Client: The target is an SspB family protein from Sphingomonas, possibly just one domain of it. Its sequence is: MTEGTPDSLIPYDEIVQDALRAVVGRVLGQVETDGLPGNHHFYITFKTQAQDVNIPQHLIERYPDEMTIVIQNRYWDLHVSPSGFEVGLSFNQVGSKLSIPFAAITAFHDPAVDFALHFSAQVEDQQPEEIAEAENDPVVRPVEDGSNVVSVDFTRKK

My starting minibinder is: SRREVRRLVREAERLAEELGDDPDTELPTYAFTLITRMERTDDEREARELKRKLEEAVEELRERRRRSQ

The two are predicted to dock like this:
């Protein structure tokens, strides 16, 4: 039954990004409630000048593009909302409060279990391992003659 | 050089874990921010400069580990 007329183009890239950010939100929400379990700790990378990021100015000056924070046993006041989180961390022995929307996050990594999420194509520039898991969401016709200008058109149509 | 970068990354992760009780996160934040920039840049000159900075940060992590042990 194709009521397909109304669903012209599904923005899968945005939906995937939202879903992946929701995973971070659920993990941090669990930590807000129960604390960090075991020896887990997180490296969270975000765009420091993205909309609604609120961190001390000296951190923006030191990290004008992206910053990777570390959440371990030495954080405080973690508060998670549907749109982002706040957390206290110490930098050079000075406590700072950071407020980071999930939309600004570009990577999340838990090295204790080698779990990592990357958001957007720019973060995917990392890896052979991604090649190994590139279960090829086919882009369409992948190997085509390379002149596929859309290259990676994810629309099913084209 | 990507293999060398991966070795530096693994060492930084190991050293940061060994300092996990340190209340200050400045040095791990700096090191991992460098790692992220190295993974994203396509500029060879920038990559070499970032690698040198990461090597220095890793050495400082080693020094902190020695002092805390």
């Amino acid at each position: 039954m194709t009521e397909g007329t109304p669903d012209s183009l599904i923005p899968y890239d945005e939906i995937v990004q939202d879903a992946l950010r929701a995973v971070v939100g659920r993990v941090l929400g669990q930590v807000e409630t129960d604390g960090l379990p075991g020896n887990h700790h997180f490296y969270i990378t975000f765009k420091t000048q993205a909309q609604d990021v609120n961190i001390p100015q000296h951190l923006i000056e030191r990290y004008p593009d992206e910053m990777t924070i570390v959440i371990q046993n030495r954080y405080w006041d973690l508060h998670v909302s549907p749109s982002g989180f706040e957390v206290g961390l110490s930098f050079n022995q000075v406590g700072s409060k950071l407020s980071i929307p999930f939309a600004a996050i570009t990577a999340f990594h838990d090295p204790a279990v080698d779990f990592a999420l990357h958001f957007s194509a720019q973060v995917e520039d990392q890896q052979p391992e991604e090649i190994a898991e590139a279960e090829n969401d086919p882009v369409v016709r992948p190997v085509e003659d390379g002149s596929n200008v859309v290259s990676v058109d994810f629309t099913r149509k084209k | 050089s990507r293999r060398e970068v991966r070795r530096l990354v693994r060492e930084a992760e190991r050293l940061a874990e060994e300092l996990g009780d340190d209340p200050d996160t400045e040095l791990p934040t700096y090191a991992f921010t460098l790692i992220t920039r190295m993974e994203r840049t396509d500029d060879e000159r920038e990559a070499r400069e970032l690698k040198r900075k990461l090597e220095e940060a890793v050495e400082e992590l080693r020094e902190r580990r020695r002092r805390s042990q």

Where does it sit?

Consultant: Across the target strands carrying Y43, T45, T68 and F91, and the neighbouring R62, Y63, R74 and N92. The binder uses mainly its second helix and the loop before it. All structures and effects here come from prediction and may not reflect real binding.

Client: The first round is T25E. The binder's loop residue T25 hydrogen-bonds to the backbone of target S90. Would binding suffer?

Consultant: Yes, predicted binding suffers. The pose shifts, E25 only grazes S90, and binder D24 loses its hydrogen bond to S90. A long, charged side chain may disturb this close backbone pairing.

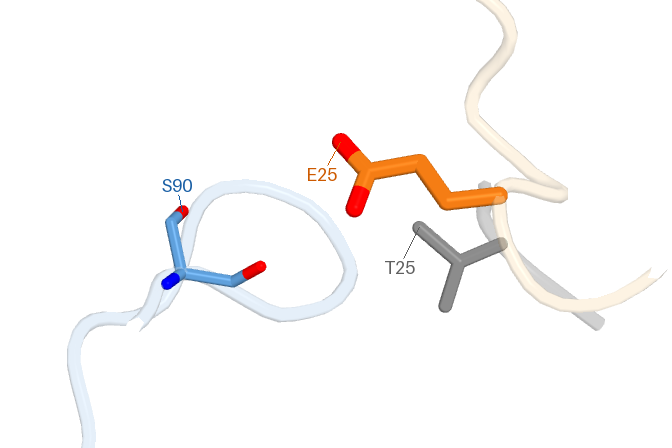
T25E beside target S90, with the old binder laid onto the new pose; old side chains are gray, new ones orange and target residues blue. These views use one predicted model apiece and draw its polar contacts as dashes; the text follows the consensus of the predictions, so the two can differ.

Client: Binder E39, in the second helix, has no lasting target contact. Does E39S raise, lower or preserve binding?

Consultant: It preserves it in the prediction. Serine makes no lasting contact either, which probably explains the tolerance. The parent sequence, our best so far, stays unchanged.

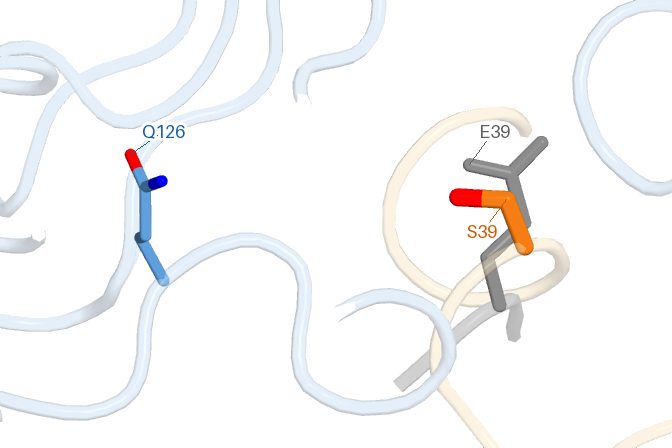
E39S with target Q126.

Client: Binder D24, in the loop, hydrogen-bonds to target S90 and the backbone of N92 and Q93, and rests against F91 and N92. What is the consequence of D24H?

Consultant: Greatly reduced predicted binding, with no reliable placement of the binder. A bulkier ring probably cannot replace the compact carboxylate in that hydrogen-bond network.

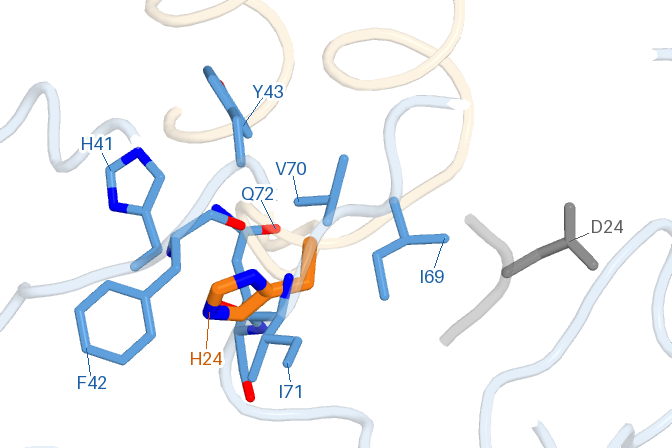
D24H laid onto the earlier pose, with target H41, F42, Y43, I69, V70, I71 and Q72.

Client: Binder T36, in the second helix, leans on target T45 and hydrogen-bonds to T68. Which way does binding move with T36Y?

Consultant: Nowhere; the prediction stays about flat, so T36 remains. Tyrosine contacts target T45, E66 and A107 and hydrogen-bonds to T106, but binder R40 loses its own bond to T106. Gains and losses may cancel.

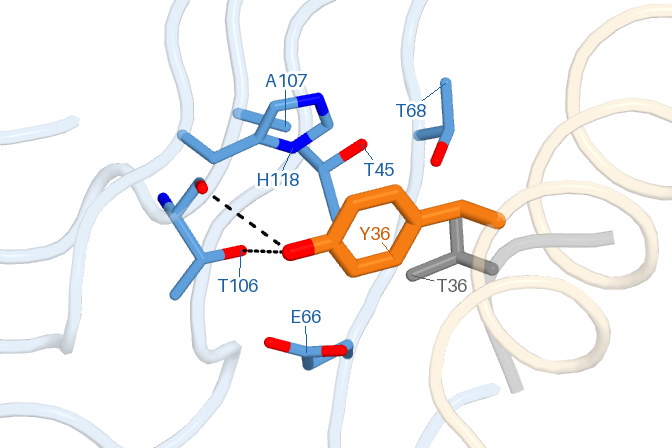
T36Y with target T45, E66, T68, T106, A107 and H118.

Client: Would T36R, replacing that same threonine by target T45 and T68, beat the parent sequence?

Consultant: Most likely, yes: predicted binding improves, and T36R is carried forward. Arginine lies against target T45 and A107. The pose shifts, adding hydrogen bonds from binder G20's backbone to target N73 and from binder E26 to target Y63. Positive charge may suit the vicinity of target E66, although R36 shows no salt bridge.

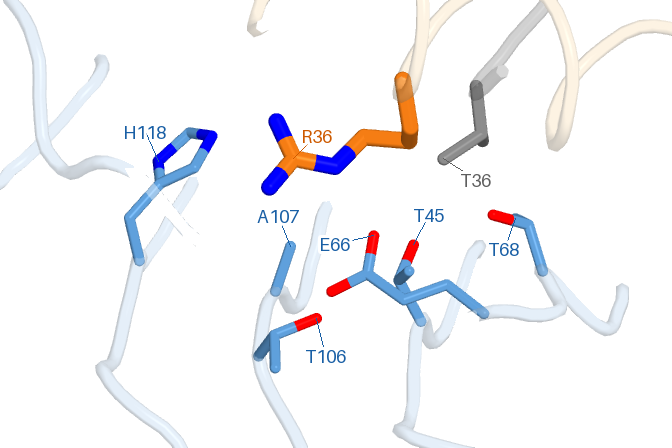
T36R with target T45, E66, T68, T106, A107 and H118.

Client: On this new parent sequence, T25 still pairs with target S90. Would binding suffer with T25E now?

Consultant: Yes, it is again expected to weaken. Glutamate keeps the backbone pairing, touches target L89 and F91, and even forms a salt bridge with R74. But binder P23 loses contact with R74, and the new G20 and E26 hydrogen bonds disappear. The salt bridge apparently fails to repay that disruption.

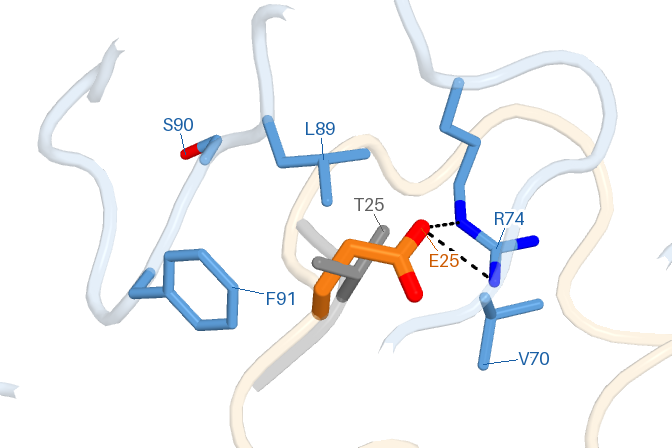
T25E with target V70, R74, L89, S90 and F91.

Client: Binder E13, in the first helix, only brushes target Y43, H109 and P111. Does E13S raise, lower or preserve binding?

Consultant: It lowers predicted binding. Serine skims target H41, Y43 and P111, and binder D21 loses a hydrogen bond to target N73. Such faint contacts at position 13 leave the drop largely unexplained.

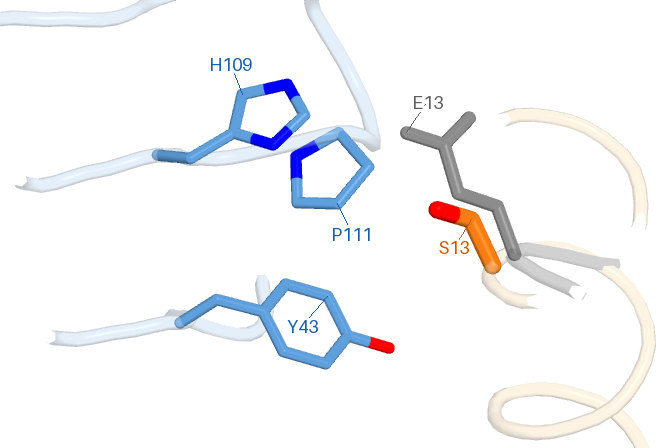
E13S with target Y43, H109 and P111.

Client: Binder F32, in the second helix, nestles against target Y43 and T68. What follows from F32W?

Consultant: Sharply reduced binding, the model says. Tryptophan keeps both contacts, reaches target H109 and hydrogen-bonds to Y43. Binder R36 and R40 also gain polar contacts, but the pose shifts. I infer that the larger, slightly polar ring fits less well.

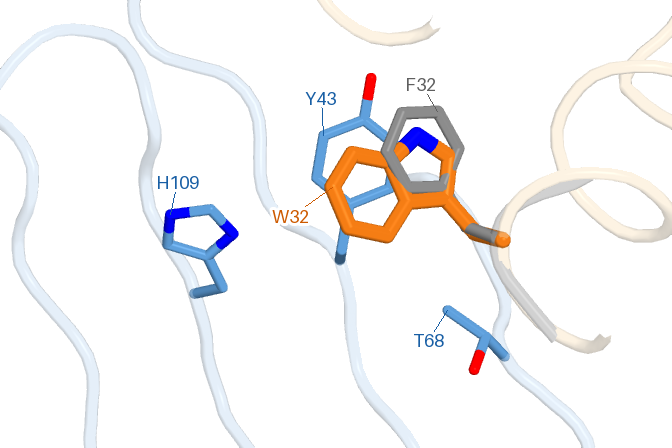
F32W with target Y43, T68 and H109.

Client: Which direction does binding take with T25V, at the threonine paired with target S90?

Consultant: Downward, in the prediction. Valine retains the backbone pairing and touches target L89 and F91, but the pose moves. Hydrogen bonds are lost from binder E26 to target Y63 and from binder T29 to target T68's backbone. Valine resembles threonine in shape, so this result and the glutamate ones suggest that a small side chain with a hydroxyl matters.

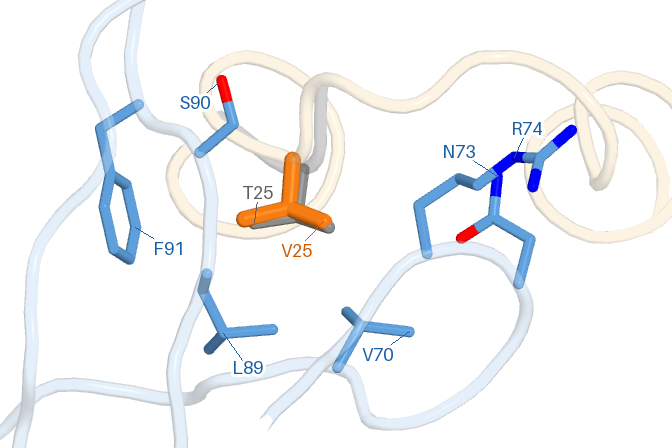
T25V with target V70, N73, R74, L89, S90 and F91.

Client: Would E13K, reversing the charge near target Y43, H109 and P111, outdo the parent sequence?

Consultant: Probably not; its predicted binding falls short. Lysine just grazes Y43, the pose shifts, and binder D21 and E26 lose their bonds to target N73 and Y63. Both replacements remove a negative charge, which may help position the binder indirectly.

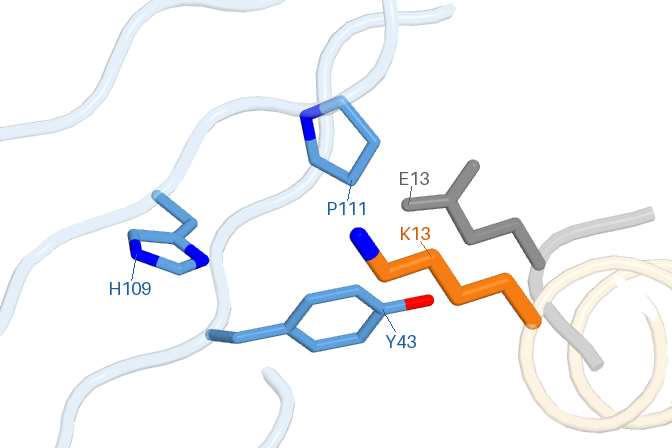
E13K with target Y43, H109 and P111.

Client: Would binding suffer if F32H changed the ring against target Y43 and T68?

Consultant: Yes, severely, by the prediction. Histidine touches both and hydrogen-bonds to Y43. In the shifted pose, binder R37 gains a salt bridge with target D65, while binder D24 loses its bond to target S90. As with tryptophan, an added hydrogen bond seems no substitute for phenylalanine's nonpolar fit.

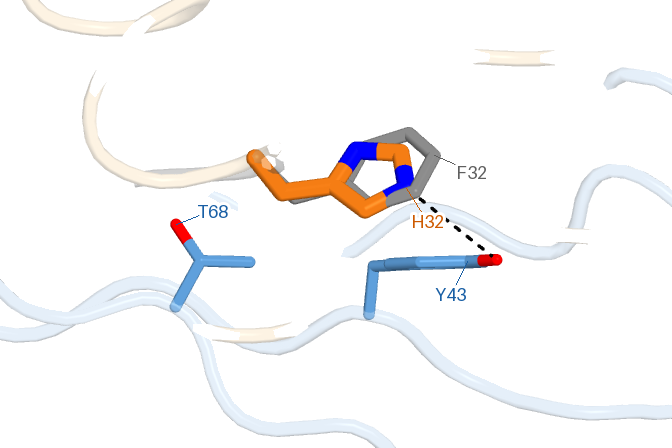
F32H with target Y43 and T68.

Client: Binder R36 rests on target T45 and A107. Does R36D raise, lower or preserve binding?

Consultant: It lowers predicted binding steeply. Aspartate reaches only T45, the pose moves, and binder D21 and E26 lose their bonds to target N73 and Y63. Repulsion from target E66 would fit the series: positive is best, neutral intermediate and negative worst.

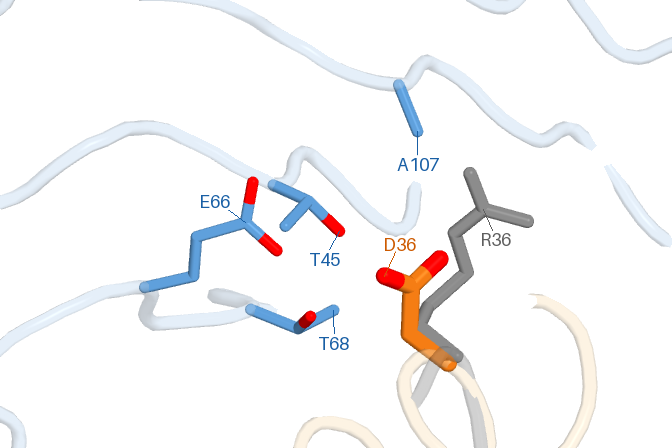
R36D with target T45, E66, T68 and A107, the old binder laid onto the new pose.

Client: Binder E26, early in the second helix, forms a salt bridge with target R62, hydrogen-bonds to Y63 and touches F91 and N92. What is the consequence of E26D?

Consultant: Enhanced predicted binding, so E26D joins the parent sequence. Aspartate keeps all those contacts and adds a backbone hydrogen bond to N92. As the pose shifts, binder E17 bonds to target H41 and binder D21 engages target V70 and Q72, though hydrogen bonds to target N73 and S90 are lost. The shorter acid may let the binder settle closer.

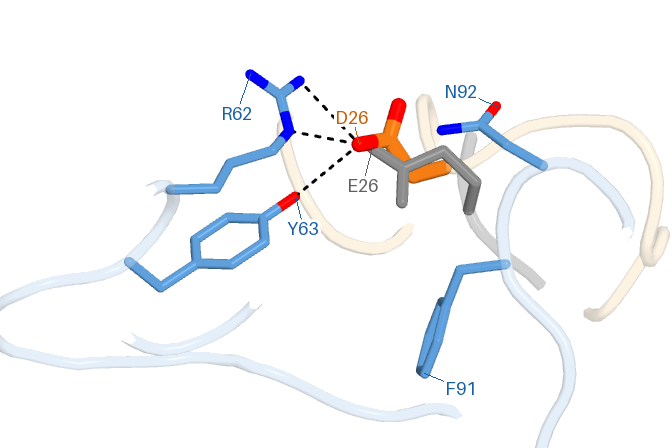
E26D with target R62, Y63, F91 and N92.

Client: Binder T29, in the same helix, contacts target Y63, M67, T68 and F91 and hydrogen-bonds to T68's backbone. Which way does binding go with T29S?

Consultant: Upward, in the model, and the mutation is kept. Serine retains the hydrogen bond but gives up the packing, and binder D26 no longer rests against target N92. Meanwhile, binder Y30 settles against target Y63 and gains a backbone hydrogen bond to it. Removing a methyl group may make room for that approach.

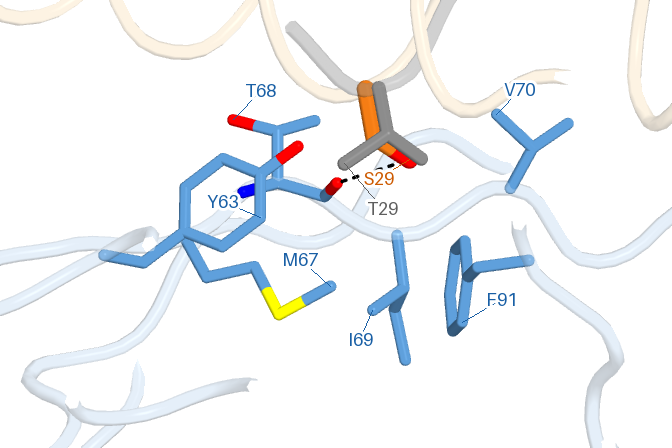
T29S with target Y63, M67, T68, I69, V70 and F91.

Client: Would F32Q, replacing the ring on target Y43 and T68, beat the updated parent sequence?

Consultant: Probably not; predicted binding falls far short, and no dependable pose emerges. Flexible, polar glutamine presumably cannot supply the flat, nonpolar surface this spot favors.

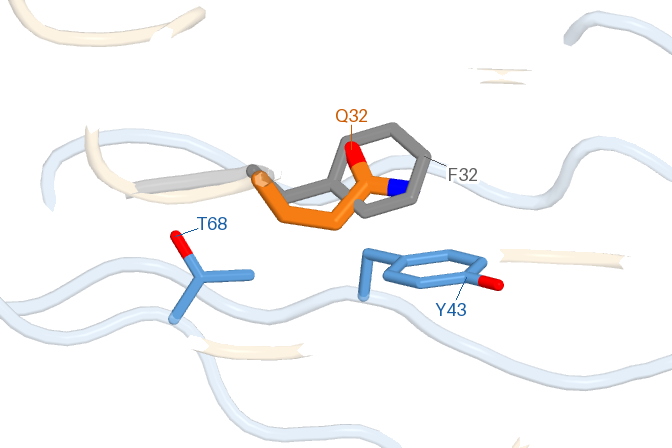
F32Q laid onto the earlier pose, with target Y43 and T68.

Client: Binder E17, in the first helix, hydrogen-bonds to target H41 and Y43 and presses against both and P111. Would binding suffer with E17N?

Consultant: Yes, a large loss is predicted. Asparagine bonds to target Q72 instead, and the pose shifts. Binder D24 regains contacts with target S90, F91 and N92, but binder D21 leaves target V70 and Q72. The shorter, neutral side chain probably cannot bridge H41 and Y43.

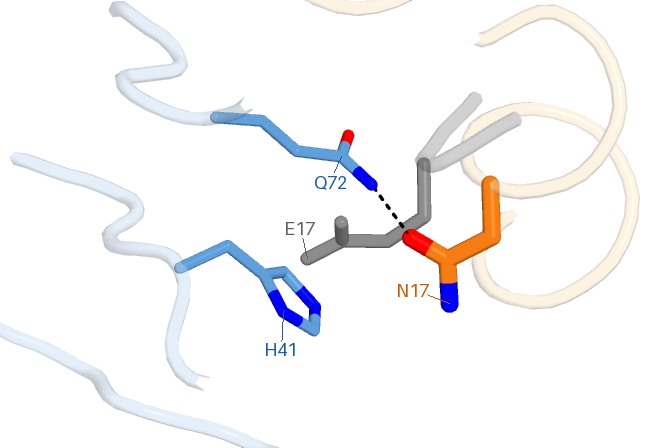
E17N with target H41 and Q72, the old binder laid onto the new pose.

Client: Which design comes out best overall?

Consultant: E26D+T29S+T36R, with a confidently modelled interface and far better predicted binding than the start. Its sequence is: SRREVRRLVREAERLAEELGDDPDTDLPSYAFTLIRRMERTDDEREARELKRKLEEAVEELRERRRRSQ

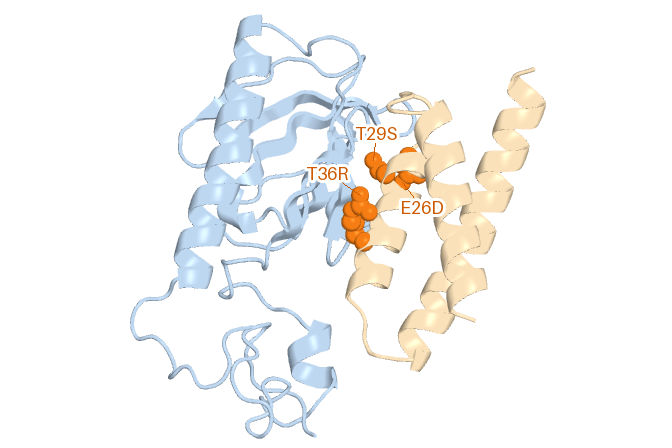
The final complex, with the target pale blue, the binder pale orange and side chains that differ from the start as orange spheres.

Client: So what does this target want from a binder?

Consultant: Along the binder's second helix, the predictions favor a short acid at 26 for target R62 and Y63, a small hydroxyl at 29 for T68's backbone, phenylalanine at 32 against Y43 and T68, and arginine at 36 over T45. Binder Y30, T33 and R40 add contacts with target Y63, T68 and E66, respectively, but are not varied.

In the binder's first helix and loop, they favor glutamate at 17 for target H41 and Y43, aspartate at 24 beside target Q93, and keeping E13 and T25. Position 39 tolerates serine.

They disfavor larger or more polar replacements for binder F32, negative charge at 36, histidine at 24, asparagine at 17, and glutamate or valine at 25. An extra hydrogen bond or salt bridge appears to count for little when the surrounding fit is disturbed.